# Antibody mutations against a Burkholderia phage protein

A helix glutamate, set among leucines near a strand's exposed backbone, marked this site on a bacteriophage protein from Burkholderia multivorans. The binder was an antibody Fv. All structures and outcomes were computed predictions, untested by experiment.

Target: MPRILAIGIYRVFITAIAVRHETGEVAGYVGRMRVTTRSEGGSAIDVAYLDSIRHANGASFDSELSACDYVEQLALARYDACSPAPSACARQPEV

Starting Fv: VH: EVQLVQSGAEVKKPGESLKISCKGSGYTFSLHSVGWVRQMPGKGLEWMGYIFILISTARYSEKFKVQVTISADKSISTAYLQWSSLKASDTAMYYCARITRLSFSTYGLDVWGQGTLVTVSS VL: DIVMTQTPLSLSVTPGQPASISCRSSQSLVNVFGNNPLHWYLQKPGQSPQLLIYEASNRFSGVPDRFSGSGSGTDFTLKISRVEAEDVGVYYCMQYDRRPVTFGQGTKVEIK

Structure prediction before any mutation:
């Protein structure tokens, strides 16, 4: 089940995806993030889709939970209106 | 028990630097943001900014953006508020607070430090 | 910035009587899930603020049921059904919908 957040005008959906060795054993997890907002007609509009999110050093995460926790902090930092400059993530158009 | 313990009161002169601390305990420090709130003598509460501990990223309200630095050291569960050159107008009580998910749709400040009084006078 | 306006700024209450505090935002506080990220805090004399009500109407853990919150959009109300001596202090509304986070100017509640 995805983790779902409200950040300003955005809905953020967070999941973790297993990364596997050739043997089929889980080697780690990477994060995935989908961001939507509402159209004038009330339909969801895709704003962003980020796949294969890893730790800052490029490593995968040890668990689904740690991957989702990291992605949540990224989403908050990216889409929070109180950013240091008007960037694409902090002041995205409504439509 | 979740707690935020701040460093002690400071008496400083204009132009001096200062770094005050906020140590968290009773929870996984890096999984929550920490916010800073100023209260000038006899006045209300003012949001200064906050830090996403896990990714070491600070955000500031425009009023404080160039006046302070917000940082953290997650290895000792501590957030910091720092001035390079204090002014008399920086005299205030400074609170840290834990930002937490209160519901699936909102965040808020659920635990506050005891406050650090900073007095800047000649 | 979203301006949060509280009324009254000061309130003197006889113990056991009700109190009501209004908070108005300069913009609607309805988020994408239809909820109101509007919170109420109490700062007792000499203490840090403490969370009372979150998301307009939910009591935080340990808050007595004499405290209630209501409202939506731009108009919000905190009510105390029977004021007690321990309820003295300054009450703040705060919005966490948009950045920067902003507080109302506070309502000082005293016992007369």
């Amino acid at each position: 089940m995805p983790r779902i957040l409200a950040i300003g005008i955005y809905r953020v959906f967070i999941t973790a995806i297993a990364v596997r060795h050739e043997t089929g054993e889980v080697a780690g997890y990477v994060g995935r993030m989908r961001v939507t907002t509402r159209s004038e007609g009330g339909s969801a509009i895709d704003v962003a889709y980020l796949d294969s999110i890893r730790h800052a050093n490029g490593a995968s995460f040890d668990s689904e939970l740690s991957a989702c926790d990291y992605v949540e902090q990224l989403a908050l930092a990216r889409y929070d209106a109180c950013s240091p400059a008007p960037s694409a993530c902090a002041r995205q158009p409504e439509v | 028990e979740v707690q935020l313990v701040q460093s002690g009161a400071e008496v400083k002169k204009p132009g001096e630097s200062l770094k005050i601390s906020c140590k968290g305990s009773g929870y996984t420090f890096s999984l929550h943001s920490v916010g800073w709130v100023r209260q000038m003598p006899g006045k209300g509460l003012e949001w200064m900014g906050y830090i996403f501990i896990l990714i070491s990223t600070a955000r500031y309200s425009e009023k404080f953006k160039v006046q302070v630095t917000i940082s953290a050291d997650k290895s000792i569960s501590t957030a910091y508020l720092q001035w390079s050159s204090l002014k008399a107008s920086d005299t205030a009580m400074y609170y840290c607070a834990r930002i937490t998910r209160l519901s699936f749709s909102t965040y808020g400040l659920d635990v506050w430090g005891q406050g650090t009084l900073v007095t800047v006078s000649s | 910035d979203i301006v949060m306006t509280q009324t009254p700024l000061s309130l003197s209450v006889t113990p056991g009587q009700p109190a009501s505090i209004s908070c108005r935002s300069s913009q609607s506080l309805v988020n994408v899930f239809g909820n109101n990220p509007l919170h109420w805090y109490l700062q007792k004399p000499g203490q840090s603020p403490q969370l009372l009500i979150y998301e307009a109407s939910n009591r935080f853990s340990g808050v007595p049921d004499r405290f209630s919150g209501s409202g939506s959009g731009t108009d919000f109300t905190l009510k105390i059904s029977r004021v007690e001596a321990e309820d003295v202090g300054v009450y703040y509304c705060m919005q966490y919908d948009r950045r920067p986070v902003t507080f109302g100017q506070g309502t000082k509640v005293e016992i007369k």

Numbering is sequential along each chain. Binder residues are labelled heavy or light, and all others belong to the target. Each mutant was made from the incumbent, the best design at that point.

## 1. Heavy R101M

The binder was changed by heavy R101M, and a large impairment of predicted binding followed. In CDR-H3, heavy Arg101 had formed a salt bridge with Glu72, hydrogen-bonded to the Ile4 backbone and rested against Leu5, despite the like charge of Arg3 nearby. The mutant could not be placed reliably, plausibly because methionine supplies neither charge nor a side-chain hydrogen-bond donor.

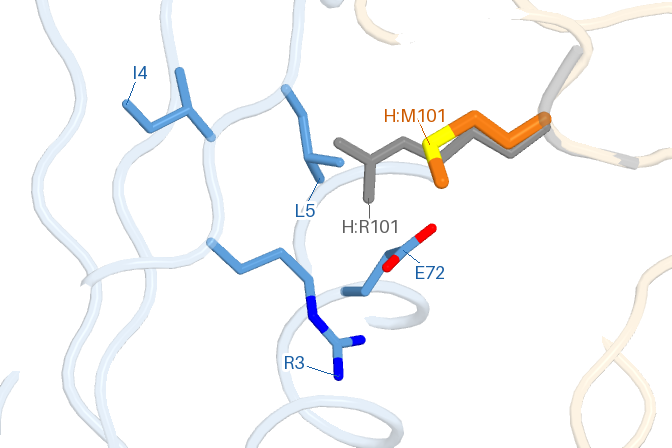
Heavy R101M laid onto the incumbent's pose, with the old side chain gray, the new orange, and target Arg3, Ile4, Leu5 and Glu72 blue. Throughout, dashed lines are the polar contacts of just the one model drawn; only those that persist from model to model count as bonds in the text.

## 2. Light V32S

The light V32S mutant was predicted to bind about as strongly as the incumbent, which stayed. In CDR-L1, valine had touched Ala6, Ile9, Tyr10 and Arg11. Serine kept the Ile9 contact and a backbone hydrogen bond to Arg11, while adding bonds to the Gly8 and Tyr10 backbones. These may have offset the lost packing.

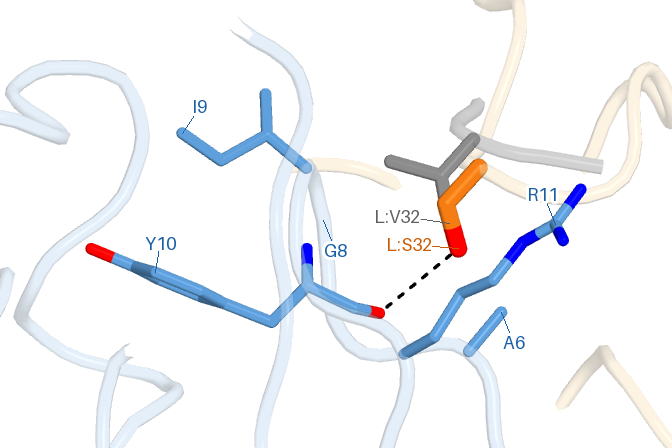
Light V32S beside target Ala6 and Gly8 through Arg11.

## 3. Light R99L

Light R99L was expected to weaken binding. The CDR-L3 arginine had lain against Asp80 and formed a salt bridge with it. No dependable pose emerged for the mutant, but a hydrophobic leucine was probably a poor neighbour for that carboxylate.

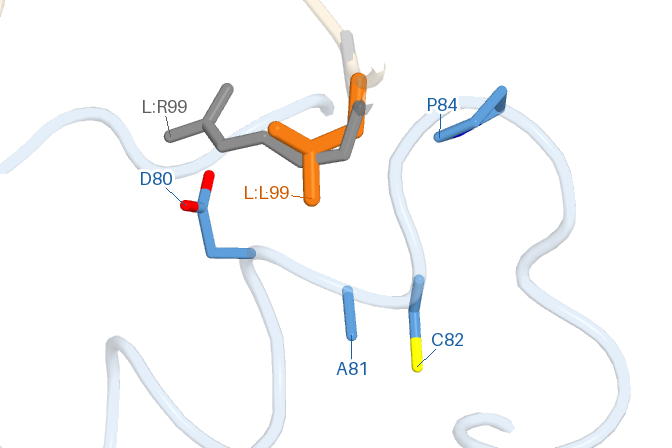
Light R99L near target Asp80, Ala81, Cys82 and Pro84.

## 4. Light F33D and light R99F

With light F33D and R99F swapped in, the Fv ended up a weaker predicted binder. Light Phe33 in CDR-L1 had covered Ile4, Leu5, Ala6 and Arg11, while light Arg99 had paired with Asp80. The new arrangement was uncertain. Either a charge facing nonpolar residues or a ring facing an acid could have been responsible.

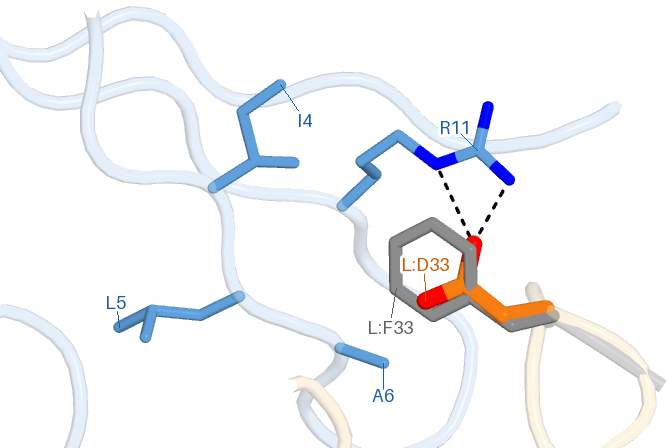
Light F33D with target Ile4, Leu5, Ala6 and Arg11.

## 5. Heavy Y50K and heavy I55W

The binder bearing heavy Y50K and I55W performed like the incumbent in prediction and was not kept. In CDR-H2, lysine replaced tyrosine's hydrogen bond and packing at Asp80 with a salt bridge, while light Arg99 lost its own. Tryptophan retained isoleucine's contacts with Tyr70 and Leu74, reached Ala77 and Val95, and bonded to the Gln73 backbone. Gains and losses may have cancelled.

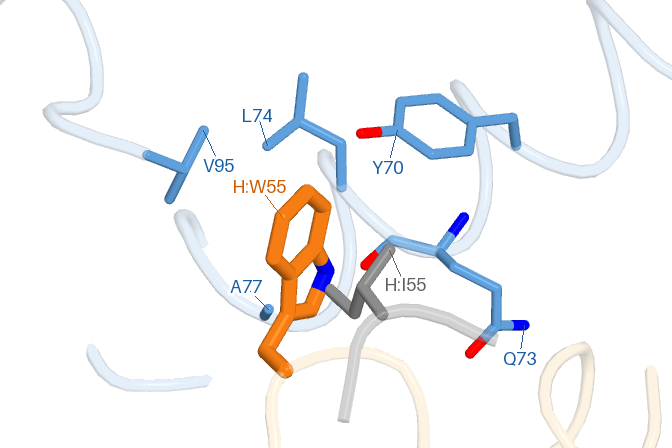
Heavy I55W among target Tyr70, Gln73, Leu74, Ala77 and Val95.

## 6. Heavy Y107L

The mutation heavy Y107L had no net effect on computed binding, so the incumbent stood. Leucine preserved this CDR-H3 position's contact with Leu76 but gave up its hydrogen bond to Glu72. Nearby, heavy Phe104 gained a backbone bond with Ala6 and heavy Arg101 lost its bond to Ile4. The tyrosine hydroxyl appeared dispensable, perhaps because the loop adjusted.

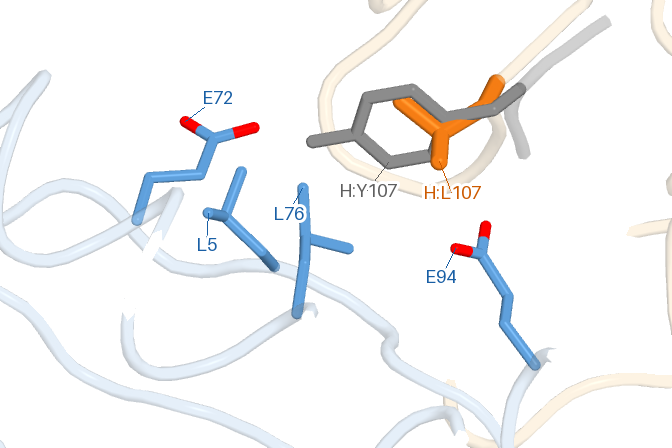
Heavy Y107L with target Leu5, Glu72, Leu76 and Glu94.

## 7. Heavy F52T and light R99S

The mutant with heavy F52T and light R99S was modelled as binding about equally well and was set aside. In CDR-H2, threonine still met Leu76 and Ala77, as phenylalanine had. Serine stayed against Asp80 without arginine's salt bridge. Neither ring nor bridge seemed essential, although new contacts from heavy Thr57 to Ala77 and light Arg98 to Gly8 may have compensated.

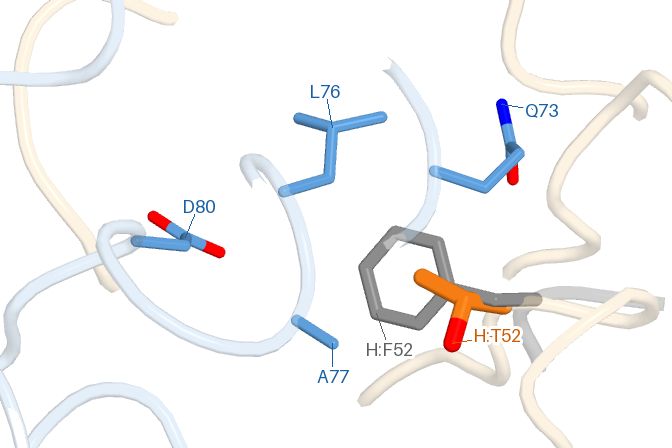
Heavy F52T facing target Gln73, Leu76, Ala77 and Asp80.

## 8. Heavy R101Y

Heavy R101Y was expected to reduce affinity. The mutant had no trustworthy pose to compare with arginine's hold on Ile4, Leu5 and Glu72. Tyrosine offers bulk and a hydrogen-bond donor, so the decline suggested that Glu72 needed a positively charged partner.

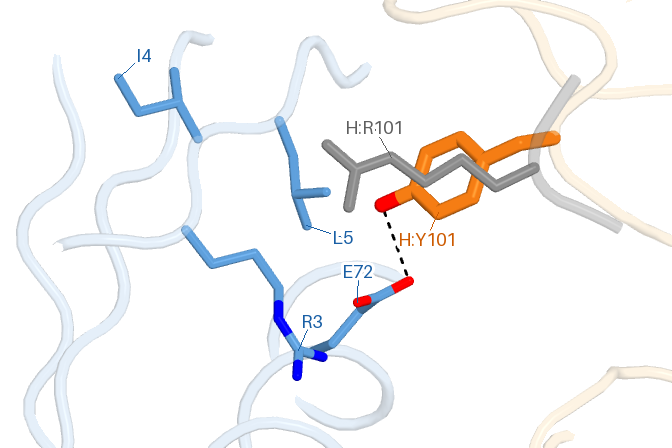
Heavy R101Y near target Arg3, Ile4, Leu5 and Glu72.

## 9. Heavy F52V and heavy R101L

Swapping in heavy F52V and R101L left a far weaker predicted binder. Valine shortened the side chain that had met Leu76 and Ala77, and leucine removed the charge opposite Glu72. The new contacts could not be established. Earlier mutants pointed to the lost arginine, though this pair did not isolate it.

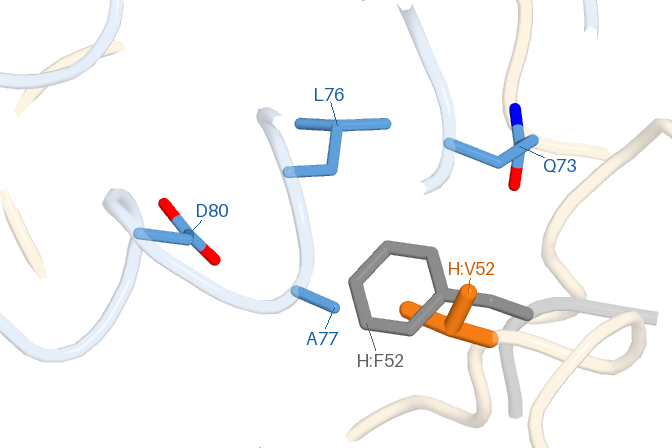
Heavy F52V with target Gln73, Leu76, Ala77 and Asp80.

## 10. Heavy I55V

The binder bearing heavy I55V outperformed the incumbent in prediction and replaced it. Isoleucine had leaned on Tyr70 and Leu74, whereas the shorter valine only grazed Leu74 and Ala77. Light Arg99 also lost its packing against Asp80. These contacts did not explain the gain.

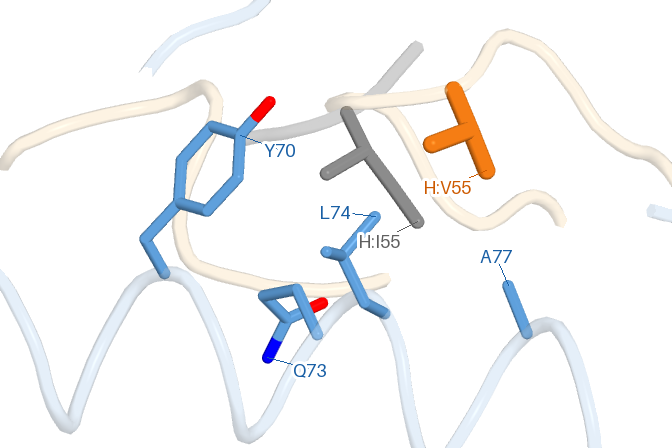
Heavy I55V beside target Tyr70, Gln73, Leu74 and Ala77.

## 11. Heavy R101T

The new incumbent was changed by heavy R101T, and predicted binding was severely impaired. Arginine had lain along Arg3 and Leu5 while bridging to Glu72. The mutant's placement was unresolved, but short, neutral threonine presumably lacked both the reach and the charge for that role.

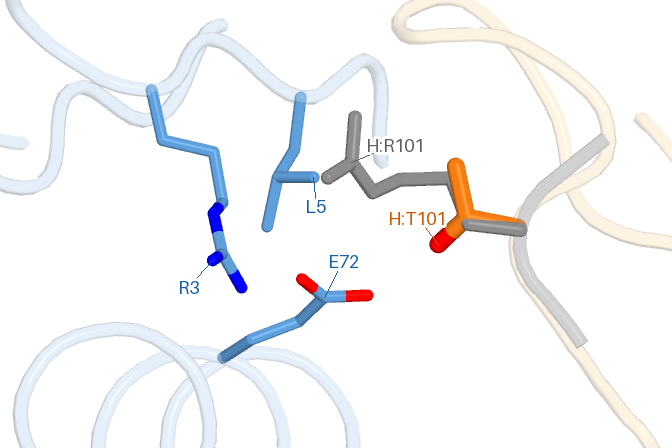
Heavy R101T laid onto the incumbent's pose, with target Arg3, Leu5 and Glu72.

## 12. Heavy F52I and heavy F104E

The heavy F52I and F104E mutant was predicted to bind more strongly, and both mutations were carried forward. Isoleucine held on to Leu76 and Ala77 but dropped phenylalanine's contact with Asp80. In CDR-H3, glutamate merely skimmed Ile4, Leu5 and Ala6, like the ring before it. The contacts offered no clear cause, and neither mutation could be credited alone.

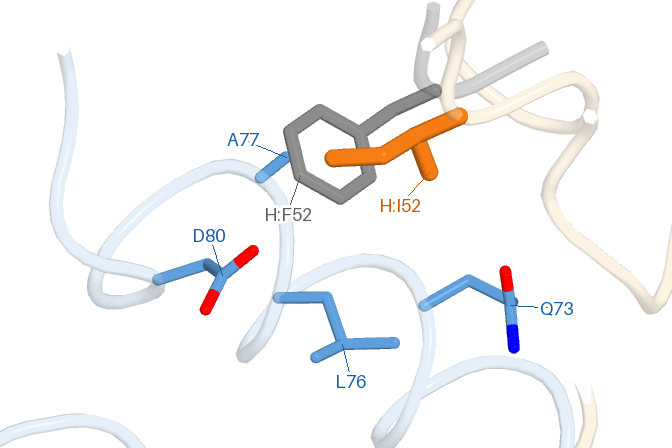
Heavy F52I facing target Gln73, Leu76, Ala77 and Asp80.

## 13. Light P100T

Light P100T was expected to weaken binding greatly. Neither residue at this CDR-L3 position touched the target consistently. However, adjacent light Arg99 lost its Asp80 salt bridge, and light Val32 lost its packing against Arg11. Proline restricts the backbone, so it may have held the loop in a shape that supported the wider interface.

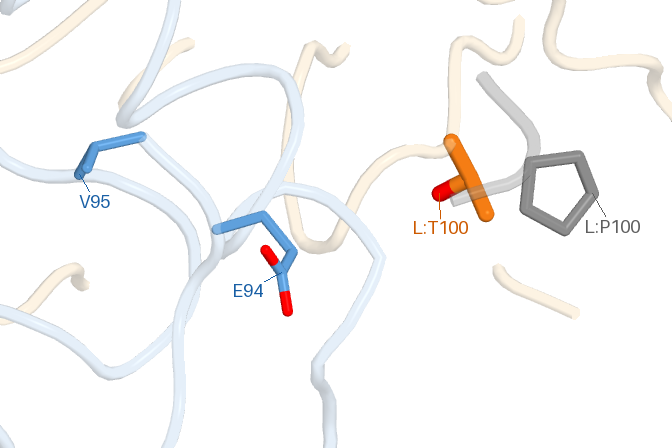
Light P100T with target Glu94 and Val95.

## 14. Light V32D

With light V32D swapped in, the Fv came out weaker in the predictions. Aspartate kept the backbone hydrogen bond to Arg11 but lost valine's packing with Ala6, Ile9 and Arg11. Light Phe33 also lost contact with Arg11. Since neutral serine had been tolerated, the cost of partly burying a charge was a likely cause.

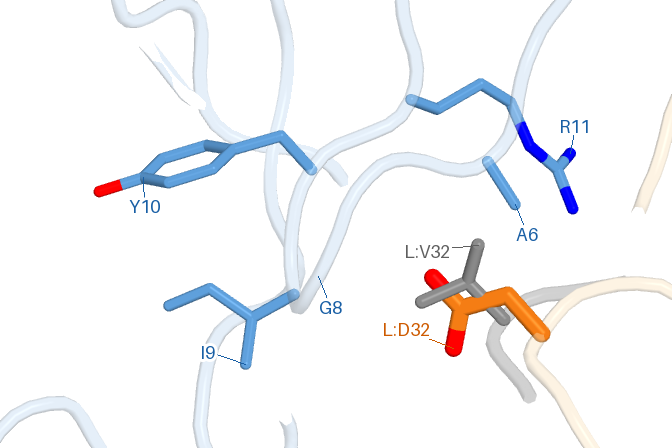
Light V32D beside target Ala6 and Gly8 through Arg11.

## 15. Heavy L54Q and light R99Q

The binder bearing heavy L54Q and light R99Q roughly matched the incumbent's computed binding and was not adopted. In CDR-H2, glutamine lay against Tyr70 and Gln73, as leucine had. In CDR-L3, glutamine kept the Ala81 contact and replaced the Asp80 salt bridge with a hydrogen bond and packing. A neutral polar partner again seemed adequate for that aspartate.

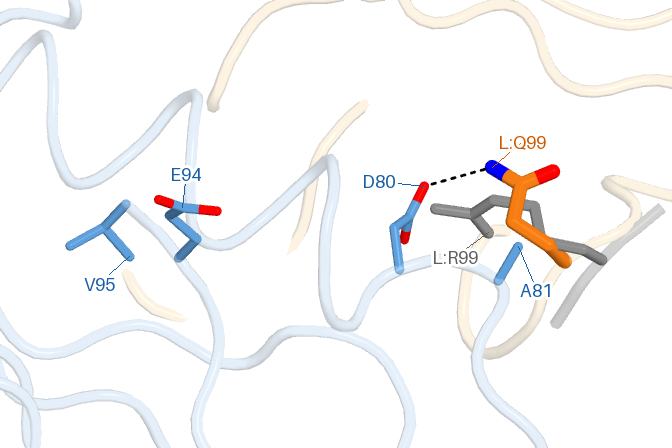
Light R99Q near target Asp80, Ala81, Glu94 and Val95.

## 16. Heavy E104N

The binder was changed by heavy E104N, and a large enhancement of predicted binding made it the incumbent. Where glutamate had only brushed the strand from Ile4 to Ala6, asparagine settled against Leu5 and made a backbone-to-backbone hydrogen bond with Ala6. Light Val32 also gained contact with Tyr10.

Asparagine may have favoured a loop shape that fitted the strand. The same bond had appeared with heavy Y107L without a net gain, so it was perhaps only part of the explanation.

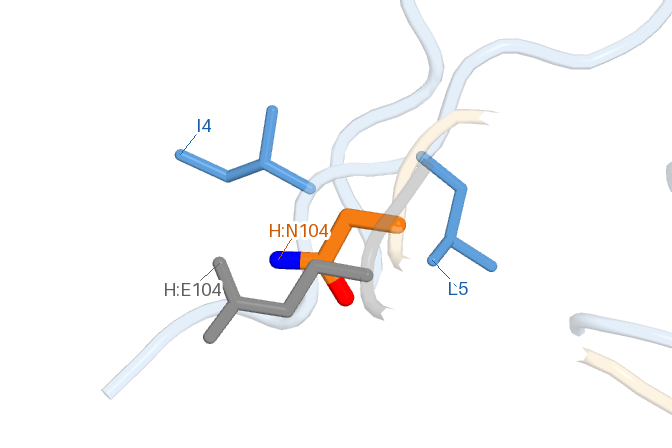
Heavy E104N beside target Ile4 and Leu5.

## 17. Heavy N104V

The heavy N104V mutant was predicted to bind far less strongly, so asparagine stayed. Valine lost the Ala6 backbone bond and made only glancing contact with the strand. Light Val32 also slipped from Tyr10, and light Arg99 from Ala81. Being small and neutral was apparently insufficient, and valine's branching may have disfavoured the loop shape that asparagine allowed.

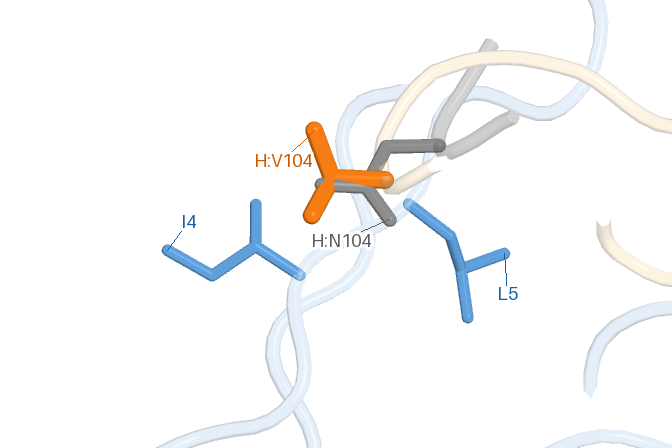
Heavy N104V beside target Ile4 and Leu5.

## The resulting design

The best design was mutant 16, which differed from the start by heavy F52I, I55V and F104N. It was predicted to bind far better than the start, with a confidently modelled interface.

Final Fv: VH: EVQLVQSGAEVKKPGESLKISCKGSGYTFSLHSVGWVRQMPGKGLEWMGYIIILVSTARYSEKFKVQVTISADKSISTAYLQWSSLKASDTAMYYCARITRLSNSTYGLDVWGQGTLVTVSS VL: DIVMTQTPLSLSVTPGQPASISCRSSQSLVNVFGNNPLHWYLQKPGQSPQLLIYEASNRFSGVPDRFSGSGSGTDFTLKISRVEAEDVGVYYCMQYDRRPVTFGQGTKVEIK

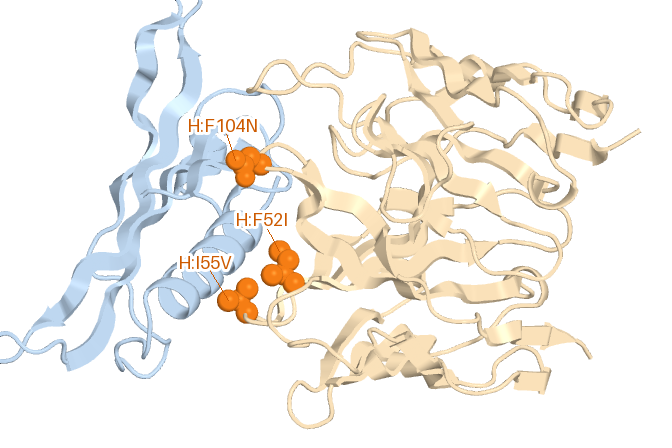
The final complex, with the target pale blue, the binder pale orange, and the side chains of heavy F52I, I55V and F104N as orange spheres.

## What this target wanted

The predictions favoured arginine at heavy 101, opposite Glu72, and asparagine at heavy 104, against Leu5 and the Ala6 backbone. Every replacement of that arginine fared worse, and glutamate and valine fell far short of the asparagine.

Along the target's strands, they favoured a small neutral residue at light 32, where aspartate did harm. Light Phe33 covered the nonpolar stretch from Ile4 to Ala6, though it was never mutated alone. Against the helix, the preferred design used modest aliphatic side chains: valine at heavy 55 and, with less direct support, isoleucine at heavy 52. Heavy 50, 54 and 107 tolerated the alternatives tried.

Near Asp80, the predictions accepted arginine at light 99, or serine or glutamine within double mutants. They argued against a hydrophobic residue there, and against replacing light Pro100, even though it had no steady contact with the target.